Interviewer: A histidine offers the only aromatic ring in a mostly helical site on Doc toxin, the death on curing protein of Emcibacter sp. The binder is a nanobody, numbered sequentially rather than by an antibody scheme.

The target sequence is: MRWNVNLTKNGKKTLSAQLSYIHEQNPNGARRVAMAVALNLQQLAAFPKIGKKGRVAGTRELVIPGTPFIAIYRIKGRRVDVLRVLHSRQKWPR

The starting nanobody is: QVQLQESGGGLVQAGGSLRLSCAASGSIFQLFDVGWYRQAPGKEREFVAGITDDGTTKYADSVKGRFTISRDNAKNTVYLQMNSLKPEDTAVYYCAVTLLLDGSGDFRGLVRIFYWGQGTQVTVSS

Predicted starting complex, target first:
Amino acid sequence: MRWNVNLTKNGKKTLSAQLSYIHEQNPNGARRVAMAVALNLQQLAAFPKIGKKGRVAGTRELVIPGTPFIAIYRIKGRRVDVLRVLHSRQKWPR
Amino acid sequence: QVQLQESGGGLVQAGGSLRLSCAASGSIFQLFDVGWYRQAPGKEREFVAGITDDGTTKYADSVKGRFTISRDNAKNTVYLQMNSLKPEDTAVYYCAVTLLLDGSGDFRGLVRIFYWGQGTQVTVSS
Repeated sequence: MRWNVNLTKNGKKTLSAQLSYIHEQNPNGARRVAMAVALNLQQLAAFPKIGKKGRVAGTRELVIPGTPFIAIYRIKGRRVDVLRVLHSRQKWPR
Repeated sequence: QVQLQESGGGLVQAGGSLRLSCAASGSIFQLFDVGWYRQAPGKEREFVAGITDDGTTKYADSVKGRFTISRDNAKNTVYLQMNSLKPEDTAVYYCAVTLLLDGSGDFRGLVRIFYWGQGTQVTVSS
């Protein structure tokens, strides 16, 4: 059984902000992080519960190996919605 | 690593049609936005058409109504259907993988392209 993995509007916005920041200083680093995030988020299509239960009820958190980033996501039926991609030192939920 | 391969280019008479394909290796293609760009001799590479991961499309004004972009995520492939071709459409066409930074659908930000294809030549004779 496979789940459809989507980035929400805020998921794309937060990921894009992280990649833009890295890209200004290290374009090759930004490519590596983008790939690491994409590969790890795709694992949720087969294994949606690999992230730990999140700090916000109804969410899960997936640490992206080799990066300082955490994906915040939820499972709704056969859909996985990635809500945010945050640096591990960023405040969440606040 | 991700590789992009364009195909479908060639020589065509003005008014004719071509369909370009951009195939990607790997299963991550469906998480990215994909754009088509072109570069004519002596000119800068310019945006042609783009499609987001959720299927939203955007076109350069010069190709609206003539070109249609589509994607088949099961095949990791994006297509560019080019109709009513004109001599000014002559260029090398590149596909590129990107992630749009502001959610606006602005594919013109070339510095944010993560991967380029090798290109396919389109030549439109009058």

How should we read the effects of editing it?

Designer: Structures and binding effects alike are computed, not measured, and may be mistaken. Each mutant is made from the running best and compared with it.

Interviewer: What happens with L31T and F32E in the binder's first loop, CDR1?

Designer: The starting design has no reliable placement on the target, so its residues have no known partners. Computed binding goes down. The mutant is also unplaced, though losing two hydrophobic side chains may be the cost.

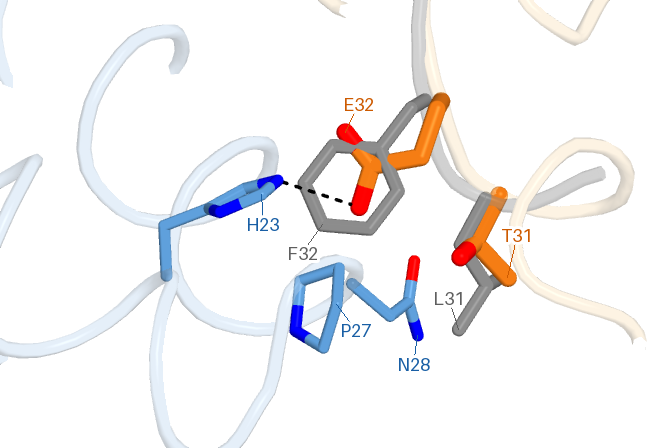
L31T and F32E near target H23, P27 and N28, with the old binder laid onto the new pose, old side chains gray, new ones orange and target residues blue. Only one of the repeated predictions is pictured each time, with dashes for its possible hydrogen bonds; some don't hold up in repeat predictions, and the text doesn't count them.

Interviewer: And T56G, removing a side chain in CDR2?

Designer: Predicted affinity is essentially unchanged. The glycine makes no lasting contact with the target, and the edit is not kept.

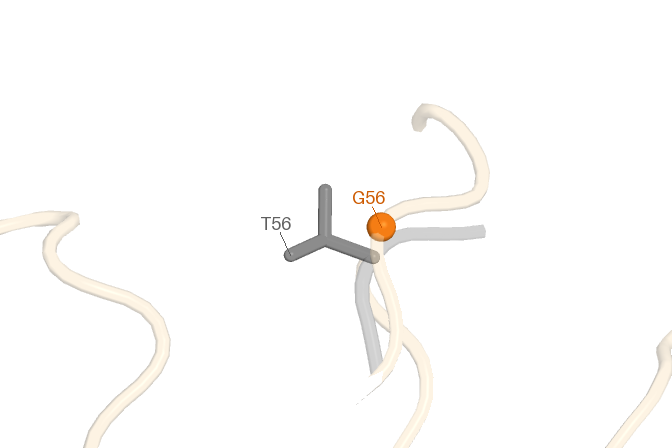
T56G, with no target residue close enough to draw.

Interviewer: What about L31G with L101W in CDR3, shrinking one leucine and enlarging another?

Designer: The pair is computed to be unfavorable. No dependable pose emerges, so contacts cannot tell us which edit is responsible.

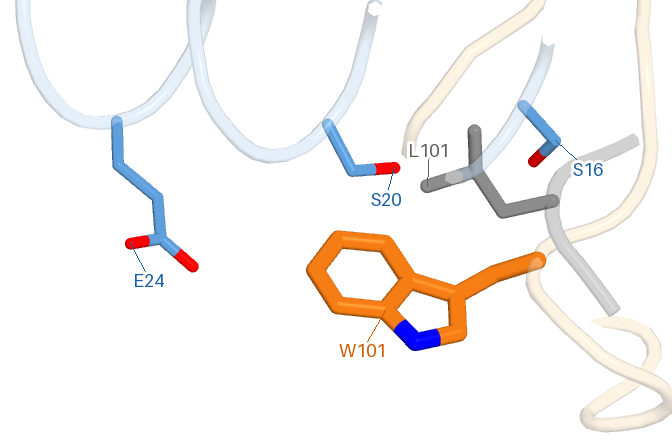
L101W with target S16, S20 and E24.

Interviewer: Suppose L31I keeps the hydrophobic character, while T52W adds a large ring to CDR2?

Designer: Predicted affinity decreases. Isoleucine branches closer to the backbone than leucine, and tryptophan needs far more room than threonine, but with the placement unresolved, either explanation is a guess.

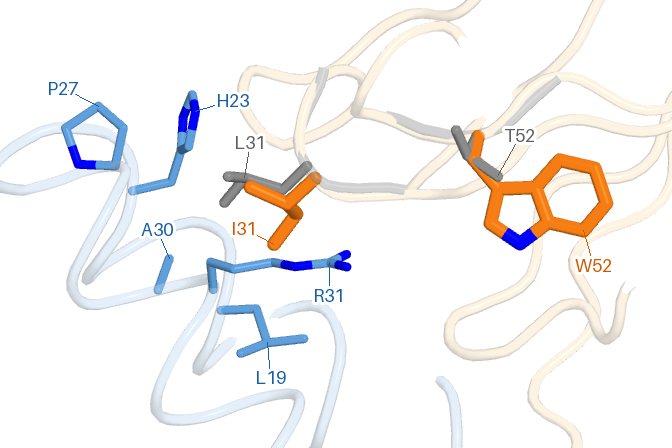
L31I and T52W near target L19, H23 and R31, with the old binder laid onto the new pose.

Interviewer: How do I28W and D33Q fare, adding bulk and removing a charge in CDR1?

Designer: Computed binding stays about level. The nanobody still has no clear position, and neither edit is retained.

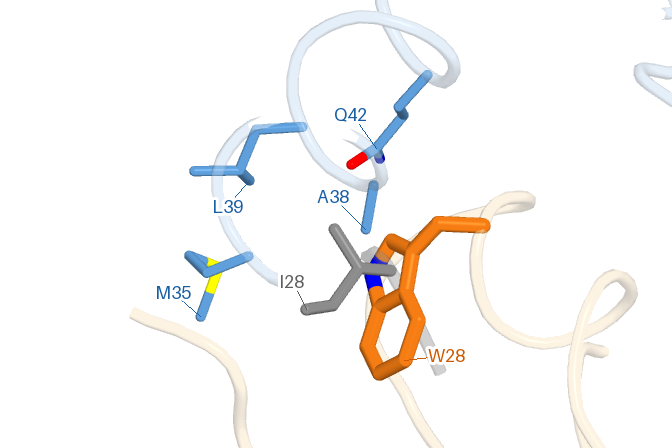
I28W with target M35, A38, L39 and Q42.

Interviewer: D53E lengthens an acidic side chain in CDR2 by one carbon. What follows?

Designer: It is predicted to impair binding. The charge is the same, so reach or flexibility may matter, but there are no trustworthy contacts to show how.

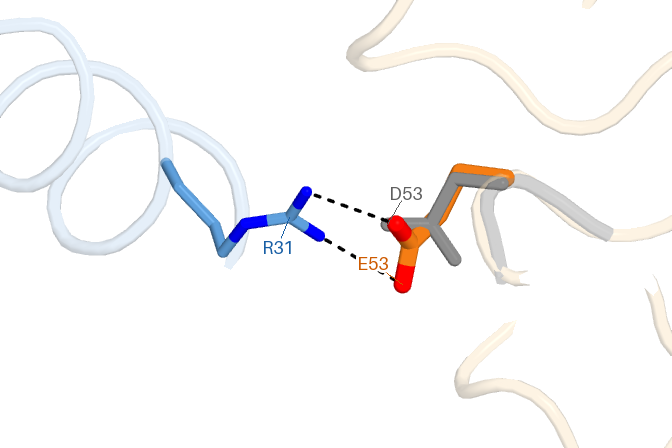
D53E near target R31, with the old binder laid onto the new pose.

Interviewer: What about F114G and Y115S, taking two rings from the end of CDR3?

Designer: Predicted affinity hardly moves, and the edits are dropped. Since the pose remains uncertain, this says little about what those rings could do in a settled interface.

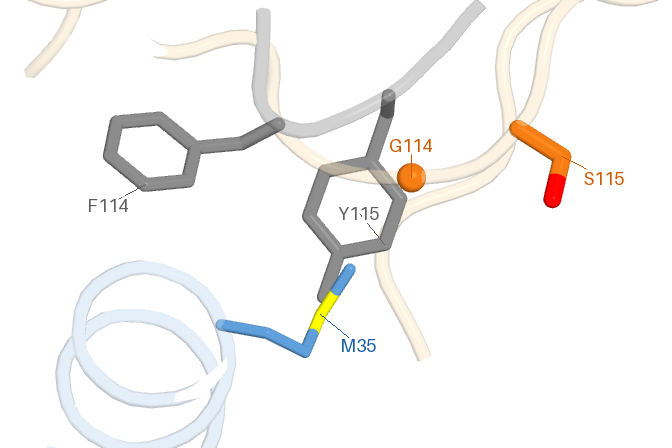
F114G and Y115S near target M35, with the old binder laid onto the new pose.

Interviewer: And L31Y with F114D, giving CDR1 a ring and trading one in CDR3 for an acid?

Designer: Computed binding goes down. Without a credible pose or separate mutants, the tyrosine's effect cannot be told from the aspartate's.

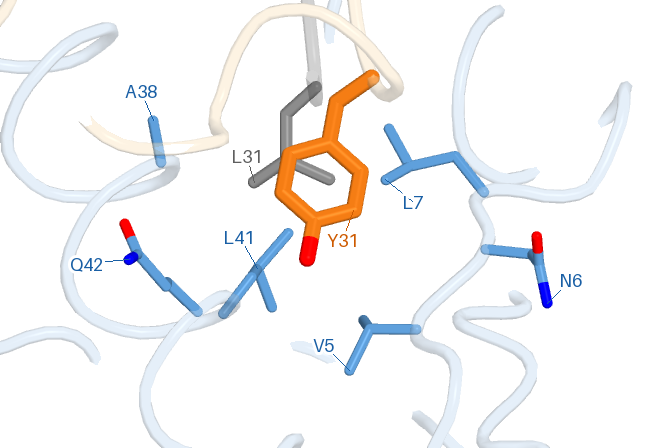
L31Y with target V5, L7, A38 and L41.

Interviewer: What does Q30T, a shorter polar side chain in CDR1, do?

Designer: It is computed to be roughly neutral, and the placement is still in doubt. The starting design remains the running best.

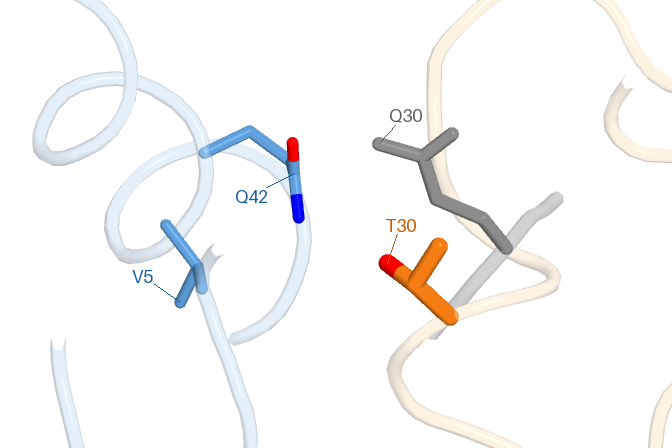
Q30T with target V5 and Q42.

Interviewer: How about L99Y, replacing a CDR3 leucine whose partners are unknown?

Designer: Predicted affinity increases, and this mutant becomes the running best. The nanobody now has a defined pose, in which its Y99 rests against target L19, A30, R31 and A34 and hydrogen bonds to the histidine, H23. Tyrosine probably suits this spot because its ring covers nonpolar helix surface while its hydroxyl makes a directional bond that leucine cannot.

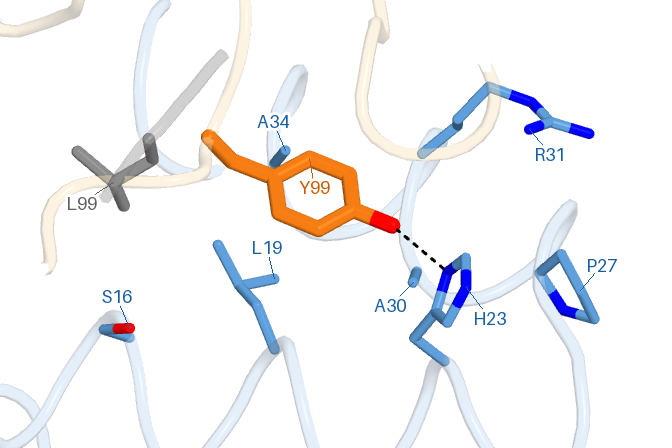
L99Y with target L19, H23, A30, R31 and A34.

Interviewer: With Y99 carried forward, what does D54N do in CDR2?

Designer: The aspartate has no persistent target partner. Replacing it is computed to be unfavorable. The asparagine has none either, so contacts do not explain the result, although the lost negative charge might matter at a distance.

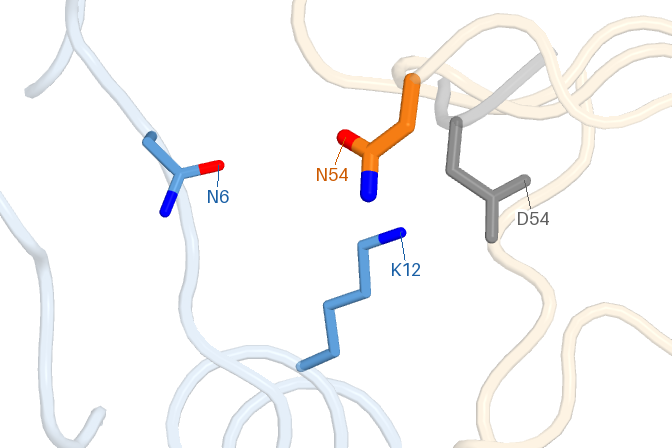
D54N with target N6 and K12.

Interviewer: What about L31D, Y99S and V111I together?

Designer: Binder L31 touches target V5, and Y99 has the contacts just described. V111, in CDR3, lies against target H23 and makes a backbone hydrogen bond to target R31. Computed binding goes down sharply, and the defined pose is lost. Serine probably cannot fill the tyrosine's space, and aspartate puts a charge beside a valine, but the effects cannot be separated.

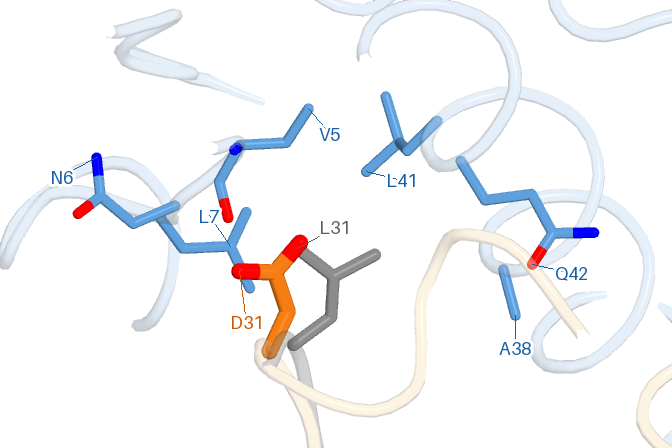
L31D near target V5, L7, A38 and L41, with the mutant laid onto the earlier design's pose.

Interviewer: And F32N with Y99H?

Designer: Binder F32 sits against target L15 and A38, while Y99 spans the patch beside target H23. Predicted affinity decreases greatly, and again the placement becomes unreliable. Histidine keeps a ring but is shorter and more polar than tyrosine, and asparagine gives up the phenylalanine's hydrophobic surface. Either could be responsible.

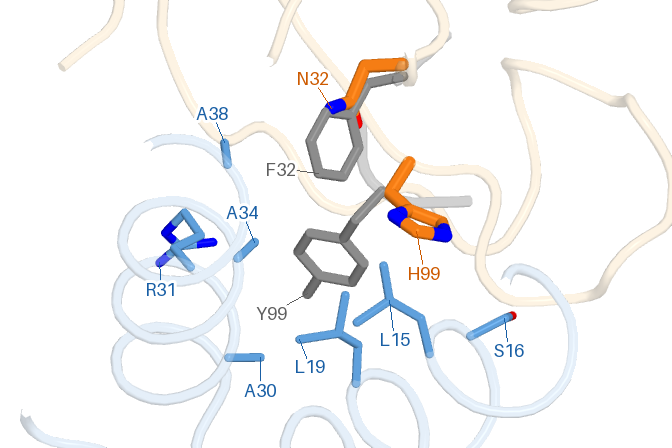
Y99H and F32N near target L15, L19, A34 and A38, with the mutant laid onto the earlier design's pose.

Interviewer: What happens when L31F is paired with F114L?

Designer: Beforehand, binder L31 reaches only target V5, and F114 leans on target R31, A34 and M35. The pair is predicted to improve binding, and both edits join the running best.

Binder F31 now spreads over target V5, L7, A38 and L41. L114 still meets target R31 and A34, and adds a backbone hydrogen bond to that arginine. Elsewhere, binder Q30 gains a hydrogen bond to the backbone of target V5, and F32 trades target A38 for A34. The larger ring at 31 plausibly fills a hydrophobic patch between strand and helix, though neither edit is tested alone.

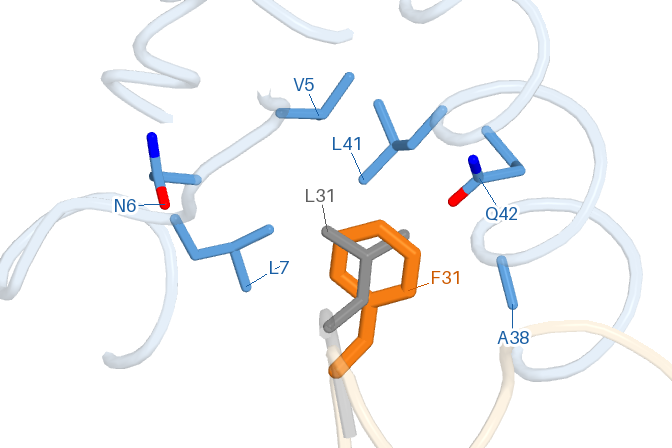
L31F with target V5, L7, A38 and L41.

Interviewer: What about F32L by itself?

Designer: In the running best, that ring touches target L19 and A34. The edit is computed to be strongly unfavorable. Leucine finds no stable contact, and the pose shifts. Binder I28 and Y99 pick up target A38 and A34, respectively, but V2 leaves target M35, F31 leaves target L41, and S27 loses its hydrogen bond to target Q42. Being hydrophobic seems insufficient here: the ring's size and flat shape may hold the surrounding interface in place.

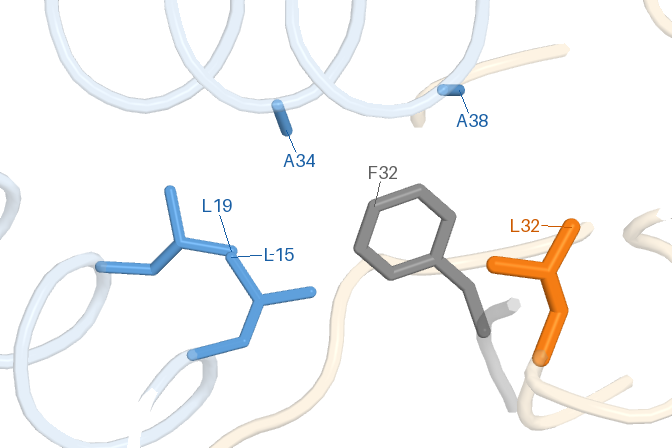
F32L with target L15, L19, A34 and A38.

Interviewer: How do D53S, L100G and V111K fare, across CDR2 and CDR3?

Designer: Binder D53 forms a salt bridge with target K12, L100 makes a backbone hydrogen bond to target S16, and V111 rests on target H23. Computed binding goes up, so all three edits are carried forward.

The serine hydrogen bonds to K12, the glycine keeps the bond to S16, and the new lysine only grazes H23. Binder I28 gains target A34, L114 moves from target A34 to A30, and S27 loses its hydrogen bond to target Q42. A backbone bond needs no side chain, and glycine may let the loop settle more easily, but the contacts single out no edit as the cause.

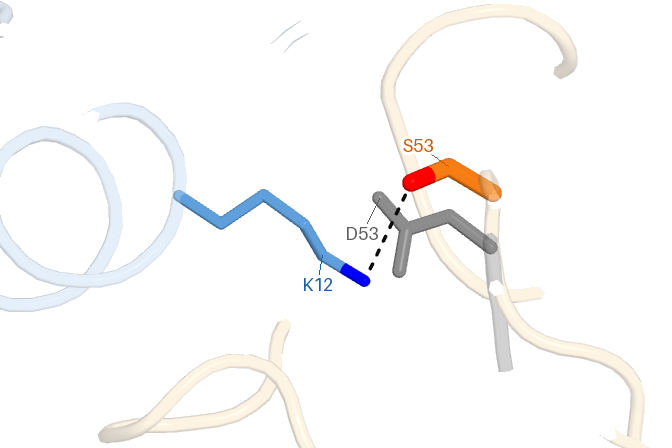
D53S with target K12.

Interviewer: And L101G, next along CDR3?

Designer: That leucine just brushes target K13 and S16. Predicted affinity holds about steady, and the running best stays as it is. Glycine still skims S16, suggesting that the leucine side chain contributes little.

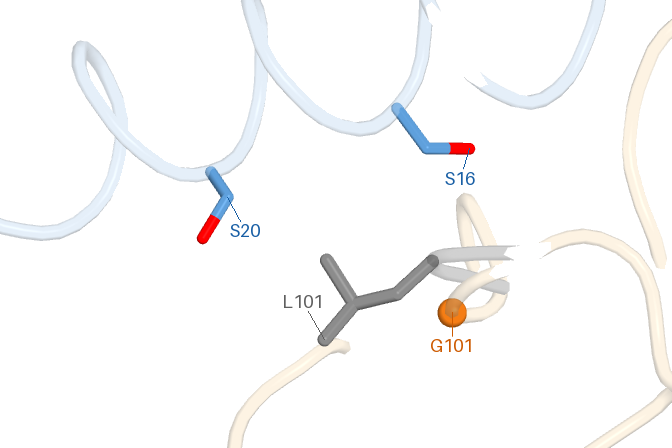
L101G with target S16 and S20.

Interviewer: What comes of combining Q30S, Y99L and D102G?

Designer: Binder Q30 hydrogen bonds to target Q42 and the backbone of V5. Y99 now lies along target S16, L19 and S20, still bonded to H23, while D102 in CDR3 lightly touches target K9 and K13. The combination is predicted to impair binding severely.

Serine scarcely reaches Q42, leucine meets L19 and H23 without a hydrogen bond, and glycine has no regular partner. Binder F31 also loses target Q42, and D33 loses its salt bridge to target K12. The missing polar links are a likely cause, though each edit's share is unknown.

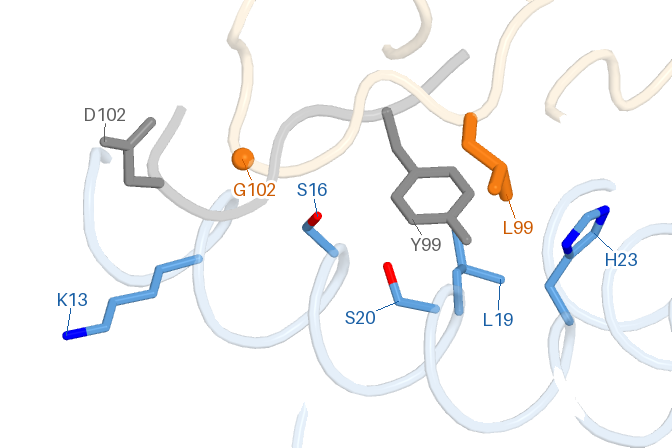
Y99L and D102G with target K13, S16, L19, S20 and H23.

Interviewer: Which design comes out best overall?

Designer: The one carrying L31F, D53S, L99Y, L100G, V111K and F114L. Its predicted affinity is far above that of the start, and its interface is modelled with confidence.

Its sequence is: QVQLQESGGGLVQAGGSLRLSCAASGSIFQFFDVGWYRQAPGKEREFVAGITSDGTTKYADSVKGRFTISRDNAKNTVYLQMNSLKPEDTAVYYCAVTYGLDGSGDFRGLKRILYWGQGTQVTVSS

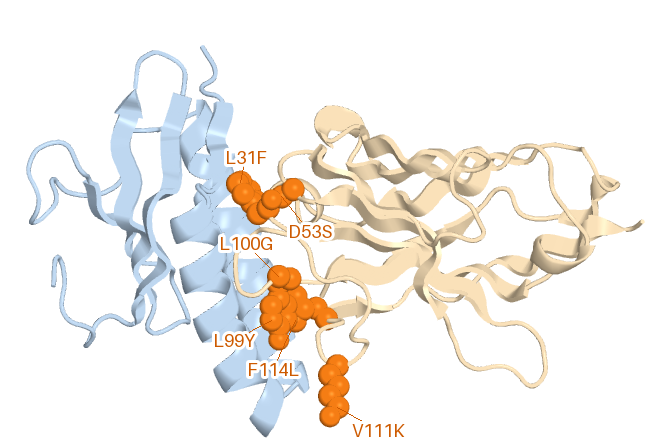
The whole final complex, with the target pale blue, the binder pale orange and side chains that differ from the start as orange spheres.

Interviewer: So what does this target want from a binder?

Designer: The predictions favor three aromatic side chains at the center. Tyrosine at binder position 99 covers target L19 and hydrogen bonds to H23. Phenylalanine at 32 meets target L15, L19 and A34, and phenylalanine at 31 covers the patch around target V5, L7, A38 and L41. Single edits support the first two, while the third rests on a paired edit and its contacts.

Around them, the models favor polar partners: binder Q30 for target Q42 and the V5 backbone, D33 and S53 for target K12, and the G100 backbone for target S16. Binder L114 and Y115 hold target R31 through hydrogen bonds involving backbone atoms, while V2 and I28 add nonpolar contact with target M35 and A34.

The predictions argue against shrinking the rings at 32 and 99, even to leucine, and against D54N. Small or polar residues at 31 also look risky, although they appear only alongside other edits, as do isoleucine and tyrosine, whose mutants likewise lose computed binding. What the predictions favor is well-fitted rings on the nonpolar patches, with hydrogen bonds around their edges.